# Designing a minibinder against a Dabb family protein

The target is a Dabb family protein from Bacteroidota.

Target sequence: MSFRSLKKSTVLEGPFVHMVFFWLKEPENDSSRKKFVTELKFIDKISAINRKHIGNPADTDRTVVDSTYTYSLVLSFNSRKKYDIYADHPLHLTFIENASDLWEKVQVYDSTILNS

Starting minibinder sequence: DSEEEFRKLIFGISEAWDNEDIEEAVKLAVEAIEYFSKKFPEDPKILKRRLRLFKRIYKALKKRAGKESEKELKRFKKAIKKFEKELKRRKKQ

Structure prediction before any mutation:
Amino acid sequence: MSFRSLKKSTVLEGPFVHMVFFWLKEPENDSSRKKFVTELKFIDKISAINRKHIGNPADTDRTVVDSTYTYSLVLSFNSRKKYDIYADHPLHLTFIENASDLWEKVQVYDSTILNS
Amino acid sequence: DSEEEFRKLIFGISEAWDNEDIEEAVKLAVEAIEYFSKKFPEDPKILKRRLRLFKRIYKALKKRAGKESEKELKRFKKAIKKFEKELKRRKKQ
């Protein structure tokens, strides 16, 4: 009985995870928010991405939670090579150049899966 | 429509990039920037953003390109200089 045939996986697929948090200059401005989301759609066609989660701060009320960002982008990749293809991808670069005037700060965390 | 054509050209470069066909990606990038050098964007903010984008694409392609793309990369850099010259021309106005 194989693990994959009978059990729902709890592992986030992709051993390389790229996590990006954006602080918009005007987070209350609906036009700025709409433009950010529209421009972020450029990355939808980047086949190197394995899994994608785009979000905003969750409504959780714990002192350890940093809810000061406007948008989060979490991407997983099946290898460092796939991430490198994404990092300089023309569509990713297009998103940056079209949208970078909208944010004042970006924080990035890159991680590799523990255990290999 | 200049914006629609821009998107088509960027998606074409992206397809070659996805296929790891860097020689083709360089050719398509040169075609894109030279196309826009014939009729620069009227909005100087758009001109500046497209110049920055093409500079980033040039850098990305140069990192992965082999010797077979050397001539096309020189054409690319020449076209970037045309954009820089046009931006400088508009700043004097």
């Amino acid at each position: 009985m194989s693990f994959r045939s009978l059990k729902k996986s709890t592992v986030l697929e992709g051993p390389f995870v790229h996590m990006v948090f954006f602080w918009l200059k005007e987070p209350e401005n609906d036009s700025s928010r709409k433009k950010f989301v529209t421009e972020l759609k450029f990355i939808d066609k980047i086949s190197a991405i394995n899994r994608k989660h785009i979000g905003n701060p969750a409504d959780t009320d714990r002192t350890v939670v940093d809810s000061t960002y406007t948008y989060s982008l979490v991407l997983s990749f099946n290898s460092r090579k796939k991430y490198d293809i994404y990092a300089d991808h023309p569509l990713h670069l297009t998103f940056i150049e079209n949208a970078s005037d909208l944010w004042e700060k970006v924080q990035v965390y890159d991680s590799t899966i523990l255990n290999s | 429509d200049s914006e629609e054509e821009f998107r088509k050209l960027i998606f074409g470069i992206s397809e070659a990039w996805d296929n790891e066909d860097i020689e083709e990606a360089v050719k398509l990038a040169v075609e894109a920037i030279e196309y826009f050098s014939k009729k620069f964007p009227e909005d100087p903010k758009i001109l500046k953003r497209r110049l920055r984008l093409f500079k980033r694409i040039y850098k990305a392609l140069k990192k992965r390109a082999g010797k077979e793309s050397e001539k096309e990369l020189k054409r690319f850099k020449k076209a970037i200089k045309k954009f820089e010259k046009e931006l400088k021309r508009r700043k004097k106005q």

All structures and binding effects here are model predictions, and experiments might show something different.

## Trial 1: L to V at position 87

Changing L to V at position 87, in the binder's fourth helix, is predicted to leave the stability of the complex unchanged. Neither side chain makes lasting contact with the target, which probably explains the indifference. The starting design remains the parent sequence.

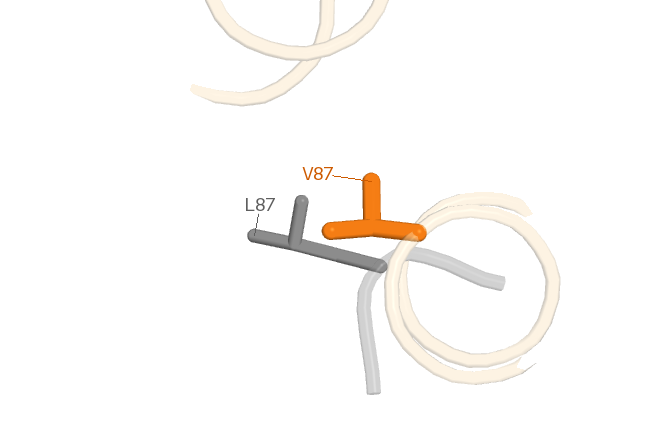
Position 87 changes from L to V with no target residue near enough to draw; close-ups show old side chains in gray, new ones in orange and target residues in blue. These views use one predicted model apiece and draw its polar contacts as dashes; the text follows the consensus of the predictions, so the two can differ.

## Trial 2: F to I at position 11 and S to F at position 14

Together, F to I at position 11 and S to F at position 14 are predicted to destabilize the complex severely. In the parent's first helix, F11 lies against target F42 and L91, and S14 also meets L91. The variant cannot be placed reliably on the target. A bulky ring at position 14 may crowd the interface, but the two effects cannot be separated. Both substitutions are dropped.

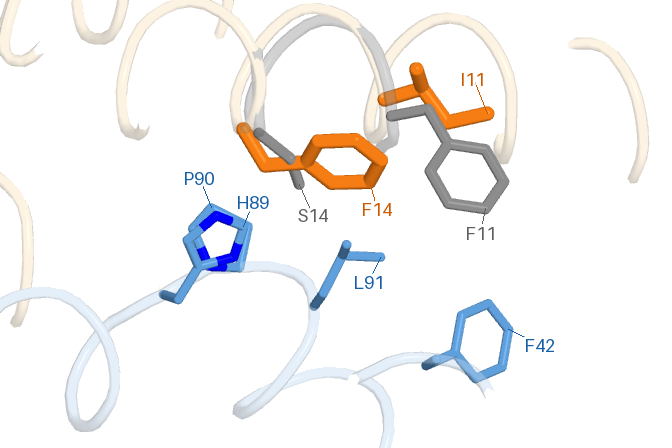
F to I at position 11 and S to F at position 14, with target F42, H89, P90 and L91.

## Trial 3: E to N at position 20

No appreciable change in stability is predicted for E to N at position 20. This binder loop residue loses its salt bridge to target K81, while binder F6 gains contact with target T94. The bridge appears dispensable, as solvent-exposed ion pairs often are. The parent sequence stays the same.

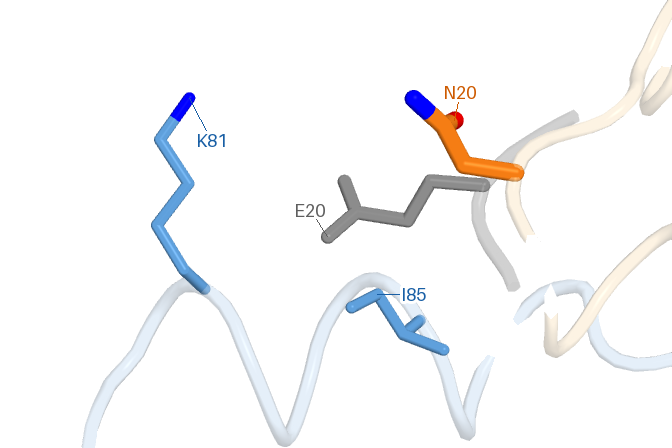
E to N at position 20, with target K81 and I85.

## Trial 4: R to K at position 56 and R to Y at position 64

The pairing of R to K at position 56 with R to Y at position 64, both in the binder's third helix, is predicted to be neutral. K56 preserves the contact with target L93 and the salt bridge to target E97, though it no longer nestles against E97. Where R64 only grazes target I85, Y64 rests against target D88 and hydrogen bonds to it. The exchange brings no evident net benefit, and neither substitution is kept.

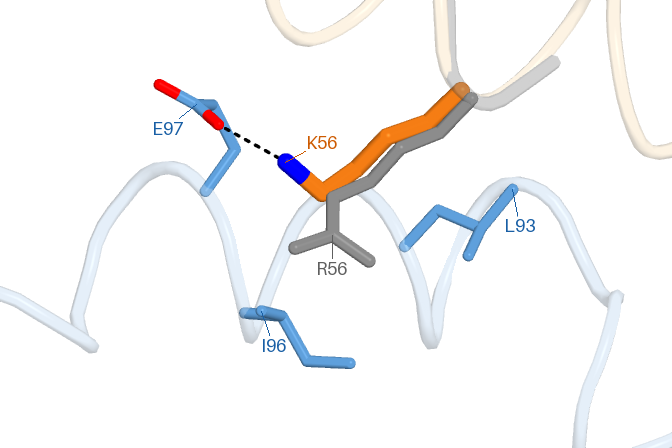
R to K at position 56, with target L93, I96 and E97.

## Trial 5: F to Q at position 11

Replacing F with Q at position 11 is predicted to leave the complex about as stable as before. The ring's contacts with target F42 and L91 give way to a light brush against target K45 and L91, and binder I13 loses touch with target P90. The contacts do not explain why these losses cost so little. The parent sequence retains F11.

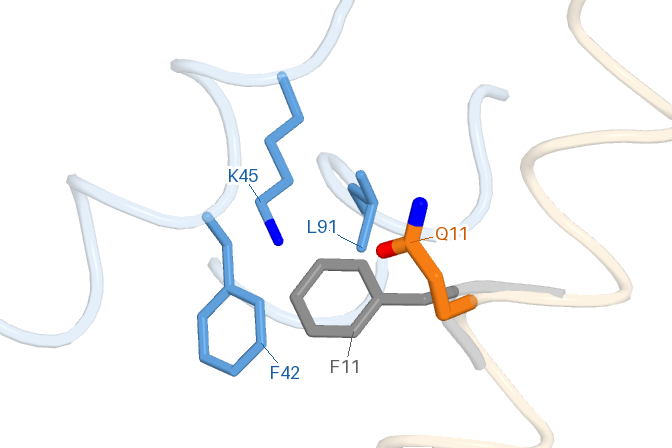
F to Q at position 11, with target F42, K45 and L91.

## Trial 6: L to E at position 53

A large destabilization of the complex is predicted for L to E at position 53. In the third helix, binder L53 fits against target L93, T94 and E97; with glutamate, no dependable binding arrangement emerges. The likely cost is that of putting a charge in a partly buried nonpolar contact, worsened by the nearby negative charge of E97. The substitution is discarded.

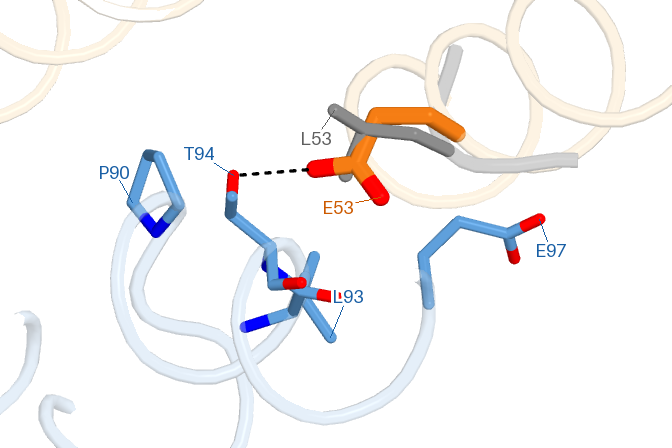
L to E at position 53, with target P90, L93, T94 and E97.

## Trial 7: R to Q at position 49

Substituting Q for R at position 49 is predicted to stabilize the complex. R49, in the binder's third helix, sits near the similarly positive target K35, whereas neutral Q49 just skims target E97, N98 and D101. Elsewhere, binder F6 meets target T94, binder R52 hydrogen bonds to the backbone of target E97, and binder R56 reaches target I96. Relief of charge repulsion plausibly lets the binder settle more comfortably. This variant becomes the parent sequence.

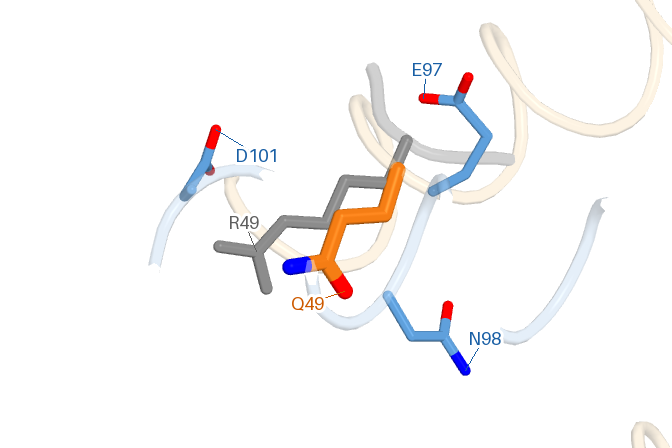
R to Q at position 49, with target E97, N98 and D101.

## Trial 8: F to H at position 6 and R to Y at position 52

Combining F to H at position 6 with R to Y at position 52 is predicted to destabilize the complex. H6, in the first helix, fails to keep the contact F6 has with target T94. Y52, in the third, only grazes target E97, giving up arginine's salt bridge and hydrogen bond there. Binder L53 also loses target T94, and binder R56 loses target I96. Either substitution could be responsible, and neither is carried forward.

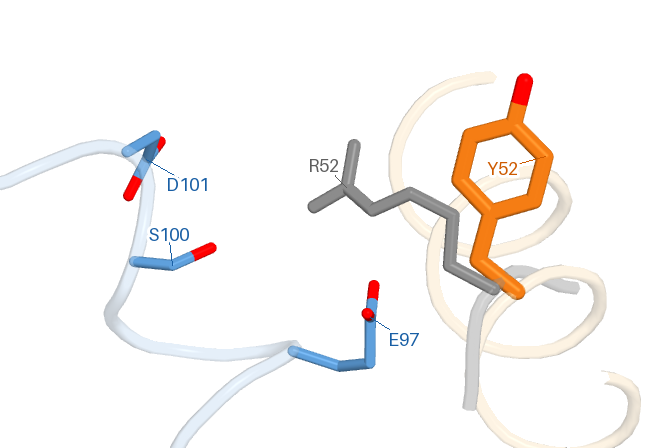
R to Y at position 52, with target E97, S100 and D101.

## Trial 9: F to R at position 11

With F to R at position 11, the complex is predicted to be destabilized. R11 finds no lasting partner in place of target F42 and L91. Binder R52 also loses its hydrogen bond to the target E97 backbone, and binder R56 leaves target I96. Since glutamine is tolerated in the earlier parent, the trouble may be the positive charge, beside a nonpolar patch and target K45, more than the missing ring. The parent sequence is unchanged.

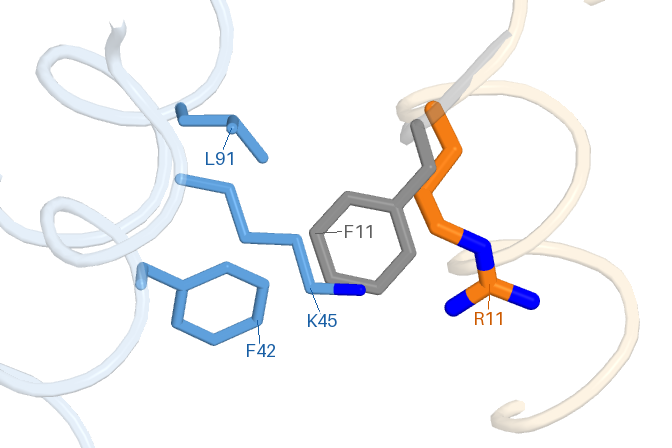
F to R at position 11, with target F42, K45 and L91.

## Trial 10: R to E at position 56

Reversing the charge with R to E at position 56 has little predicted effect on stability. E56 still lies along target L93 and E97, but loses target I96 and faces a like charge in E97 where arginine forms a salt bridge. Binder Q49 gains contact with target N98. The sign of the charge at position 56 seems to matter little, and the parent sequence keeps R56.

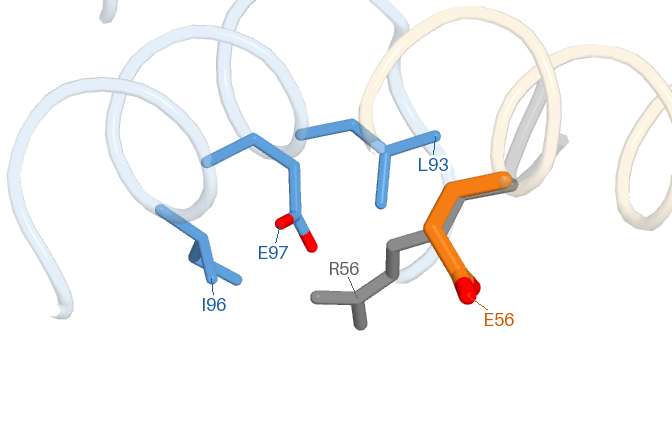
R to E at position 56, with target L93, I96 and E97.

## Trial 11: R to M at position 7

Stability is predicted to hold steady with R to M at position 7, in the binder's first helix. Methionine keeps arginine's contact with target F42 and adds target T94, while binder Q49 hydrogen bonds to target N98. In exchange, binder F6 leaves target T94, binder I13 leaves target P90, and binder R52 loses its bond to the target E97 backbone. Gains and losses may cancel, and the substitution is not adopted.

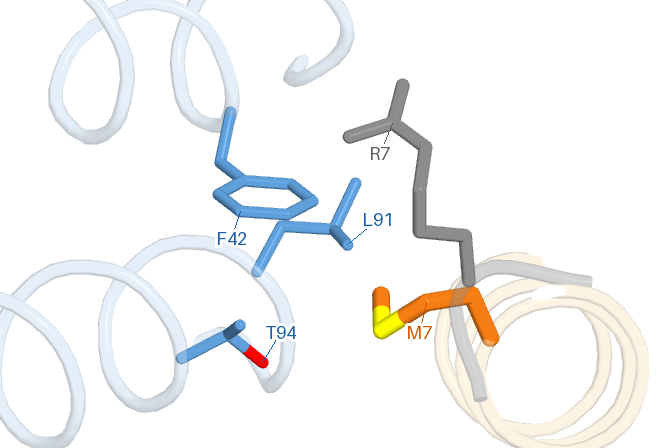
R to M at position 7, with target F42, L91 and T94.

## Trial 12: I to V at position 10 and D to E at position 18

Made together in the first helix, I to V at position 10 and D to E at position 18 are predicted neither to stabilize nor to destabilize the complex. V10 touches target P90 where I10 touches target L91, and binder S14 also gains P90. The longer E18 keeps the hydrogen bond to target H89 and adds bonds to the side chain and backbone of target S47. These added contacts bring no net gain for the pair, so the parent sequence stands.

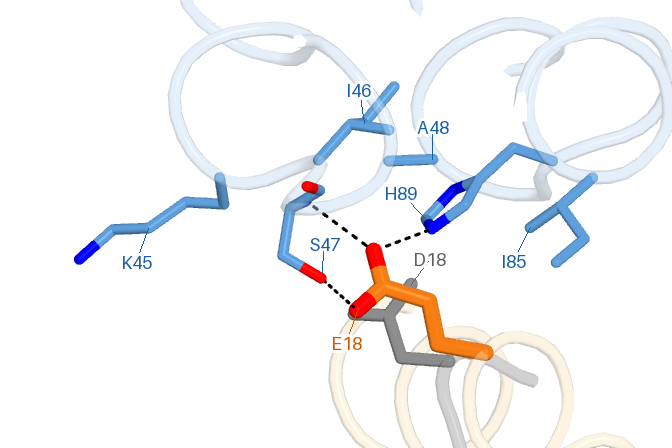
D to E at position 18, with target K45, I46, S47, A48, I85 and H89.

## Trial 13: D to N at position 18

On its own, D to N at position 18 is predicted to stabilize the complex. D18 hydrogen bonds only to target H89; N18 also bonds to the side chain of target S47 and the backbones of target K45 and S47. Unlike a carboxylate, an amide can both donate and accept hydrogen bonds, which probably suits this polar site.

Elsewhere, binder R7 gains a salt bridge to target E39, and binder R64 engages target D88 and the D84 backbone. Binder R52 loses its bond to the target E97 backbone, and binder R56 loses target I96. N18 joins Q49 in the parent sequence.

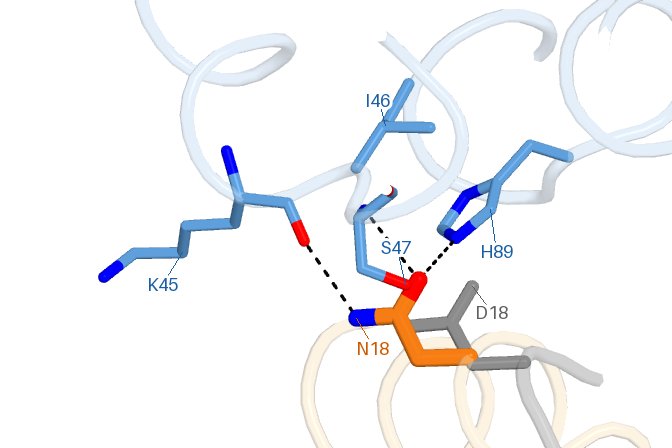
D to N at position 18, with target K45, I46, S47 and H89.

## Trial 14: L to K at position 53

Changing L to K at position 53 is predicted to destabilize the complex. K53 stays against target E97 and hydrogen bonds to target N98, but abandons target L93 and T94. Binder F6 also loses T94, and binder R56 rests less closely on E97. With both charges faring poorly, position 53 appears to need a nonpolar side chain, and L53 stays.

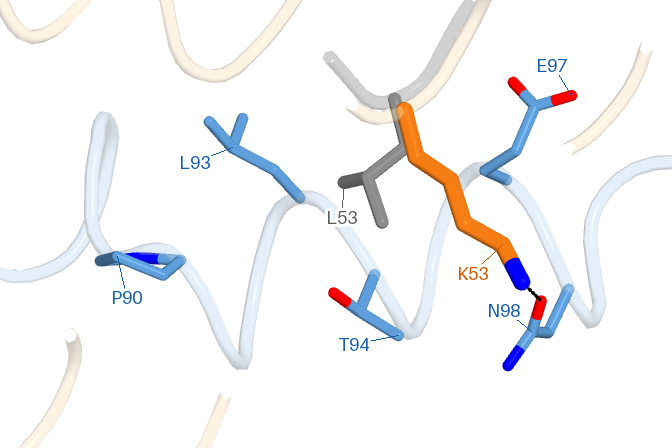
L to K at position 53, with target P90, L93, T94, E97 and N98.

## Trial 15: W to S at position 17

The substitution of W to S at position 17 is predicted to destabilize the complex greatly. From the first helix, binder W17 spreads across target D88, H89 and P90 and hydrogen bonds to the backbone of target I85. Serine retains only P90, and binder F6, F11 and R64 lose contact with target T94, K45 and D88, respectively. The broad indole ring probably anchors the interface, and the parent sequence keeps it.

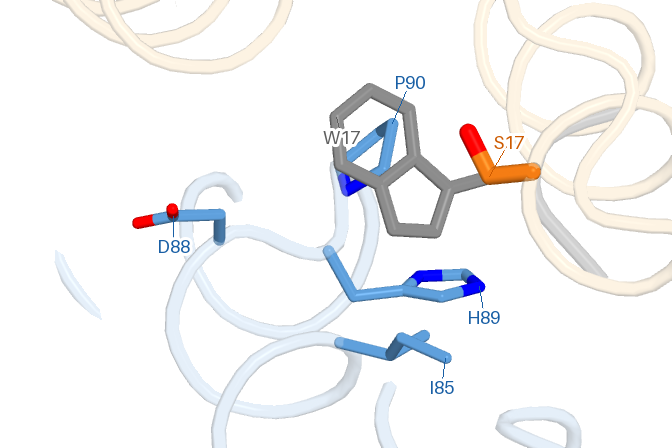
W to S at position 17, with target I85, D88, H89 and P90.

## Trial 16: R to S at position 56

Shortening R to S at position 56 makes no notable difference to predicted stability. S56 still touches target L93 but gives up target E97, including the salt bridge. Alongside the lysine and glutamate variants, this suggests that the bridge contributes little. The substitution is not retained.

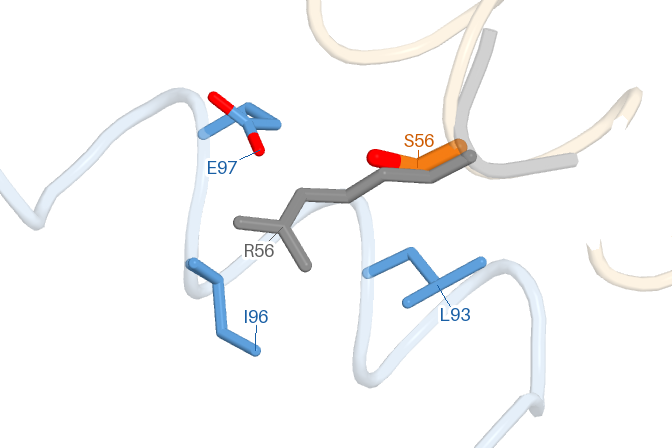
R to S at position 56, with target L93, I96 and E97.

## Trial 17: N to R at position 18

For N to R at position 18, the prediction is a sharply destabilized complex. N18 hydrogen bonds to target K45, S47 and H89, whereas the arginine variant has no convincing position on the target. Arginine is probably too long for this site, and its charge may be unwelcome near K45. The parent sequence keeps N18.

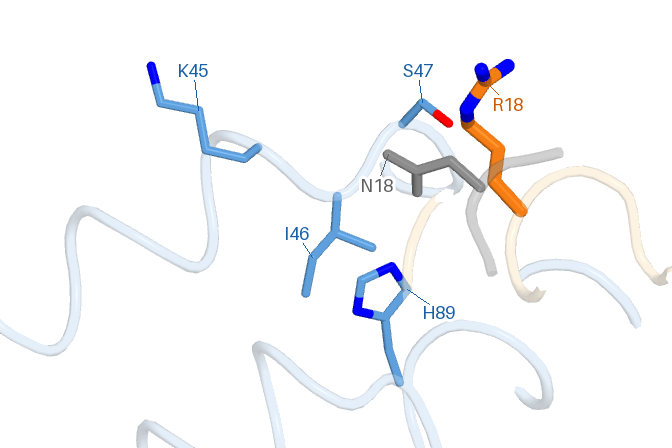
N to R at position 18, with target K45, I46, S47 and H89.

## Trial 18: F to Y at position 11 and S to G at position 14

Jointly, F to Y at position 11 and S to G at position 14 are predicted to stabilize the complex. Y11 preserves the ring's contacts with target F42, K45 and L91. G14 trades serine's contact with target L91 for a hydrogen bond from its own backbone to target H89. Binder I10 gains target T94 and binder I57 gains target P90, while binder R64 releases target D84 and D88. Removing a side chain may let the helix sit closer, although neither substitution can be credited alone. Both enter the parent sequence.

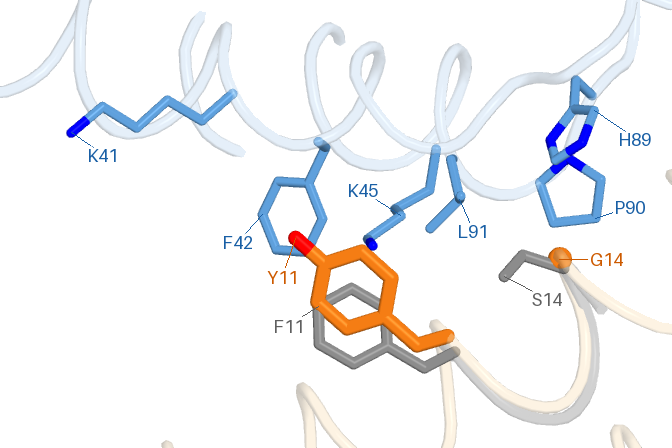
F to Y at position 11 and S to G at position 14, with target K41, F42, K45, H89, P90 and L91.

## The final design

The best design overall carries F to Y at position 11, S to G at position 14, D to N at position 18 and R to Q at position 49. Its interface is modelled with confidence, and its complex is predicted to be far more stable than the starting one.

Final sequence: DSEEEFRKLIYGIGEAWNNEDIEEAVKLAVEAIEYFSKKFPEDPKILKQRLRLFKRIYKALKKRAGKESEKELKRFKKAIKKFEKELKRRKKQ

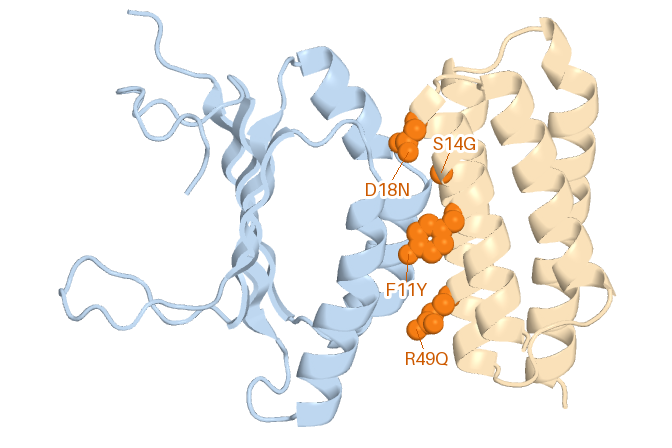
The final complex, with the target in pale blue, the binder in pale orange and side chains that differ from the start as orange spheres.

## What the predictions favor against this target

The binder's first and third helices carry the interface, largely over the target stretch from I85 to E97. The predictions favor a large aromatic, W, at binder position 17 across target D88, H89 and P90, and a nonpolar L at position 53 against target L93, T94 and E97. At position 18 they favor a compact amide, N, that can bond to target S47, H89 and the K45 backbone.

Binder position 11 accommodates an aromatic ring against target F42 and L91, though Q is tolerated, and Y there is favored in combination with G at position 14. A neutral Q is preferred to R at position 49, probably because it avoids repelling target K35. Binder positions 7, 20, 56 and 87 tolerate the substitutions tried, and the salt bridges from 20 and 56 appear optional.

The predictions argue against either charge at position 53, R at 11 or 18, and a small side chain at 17. They also disfavor I11 with F14, and H6 with Y52, each tested only as a pair.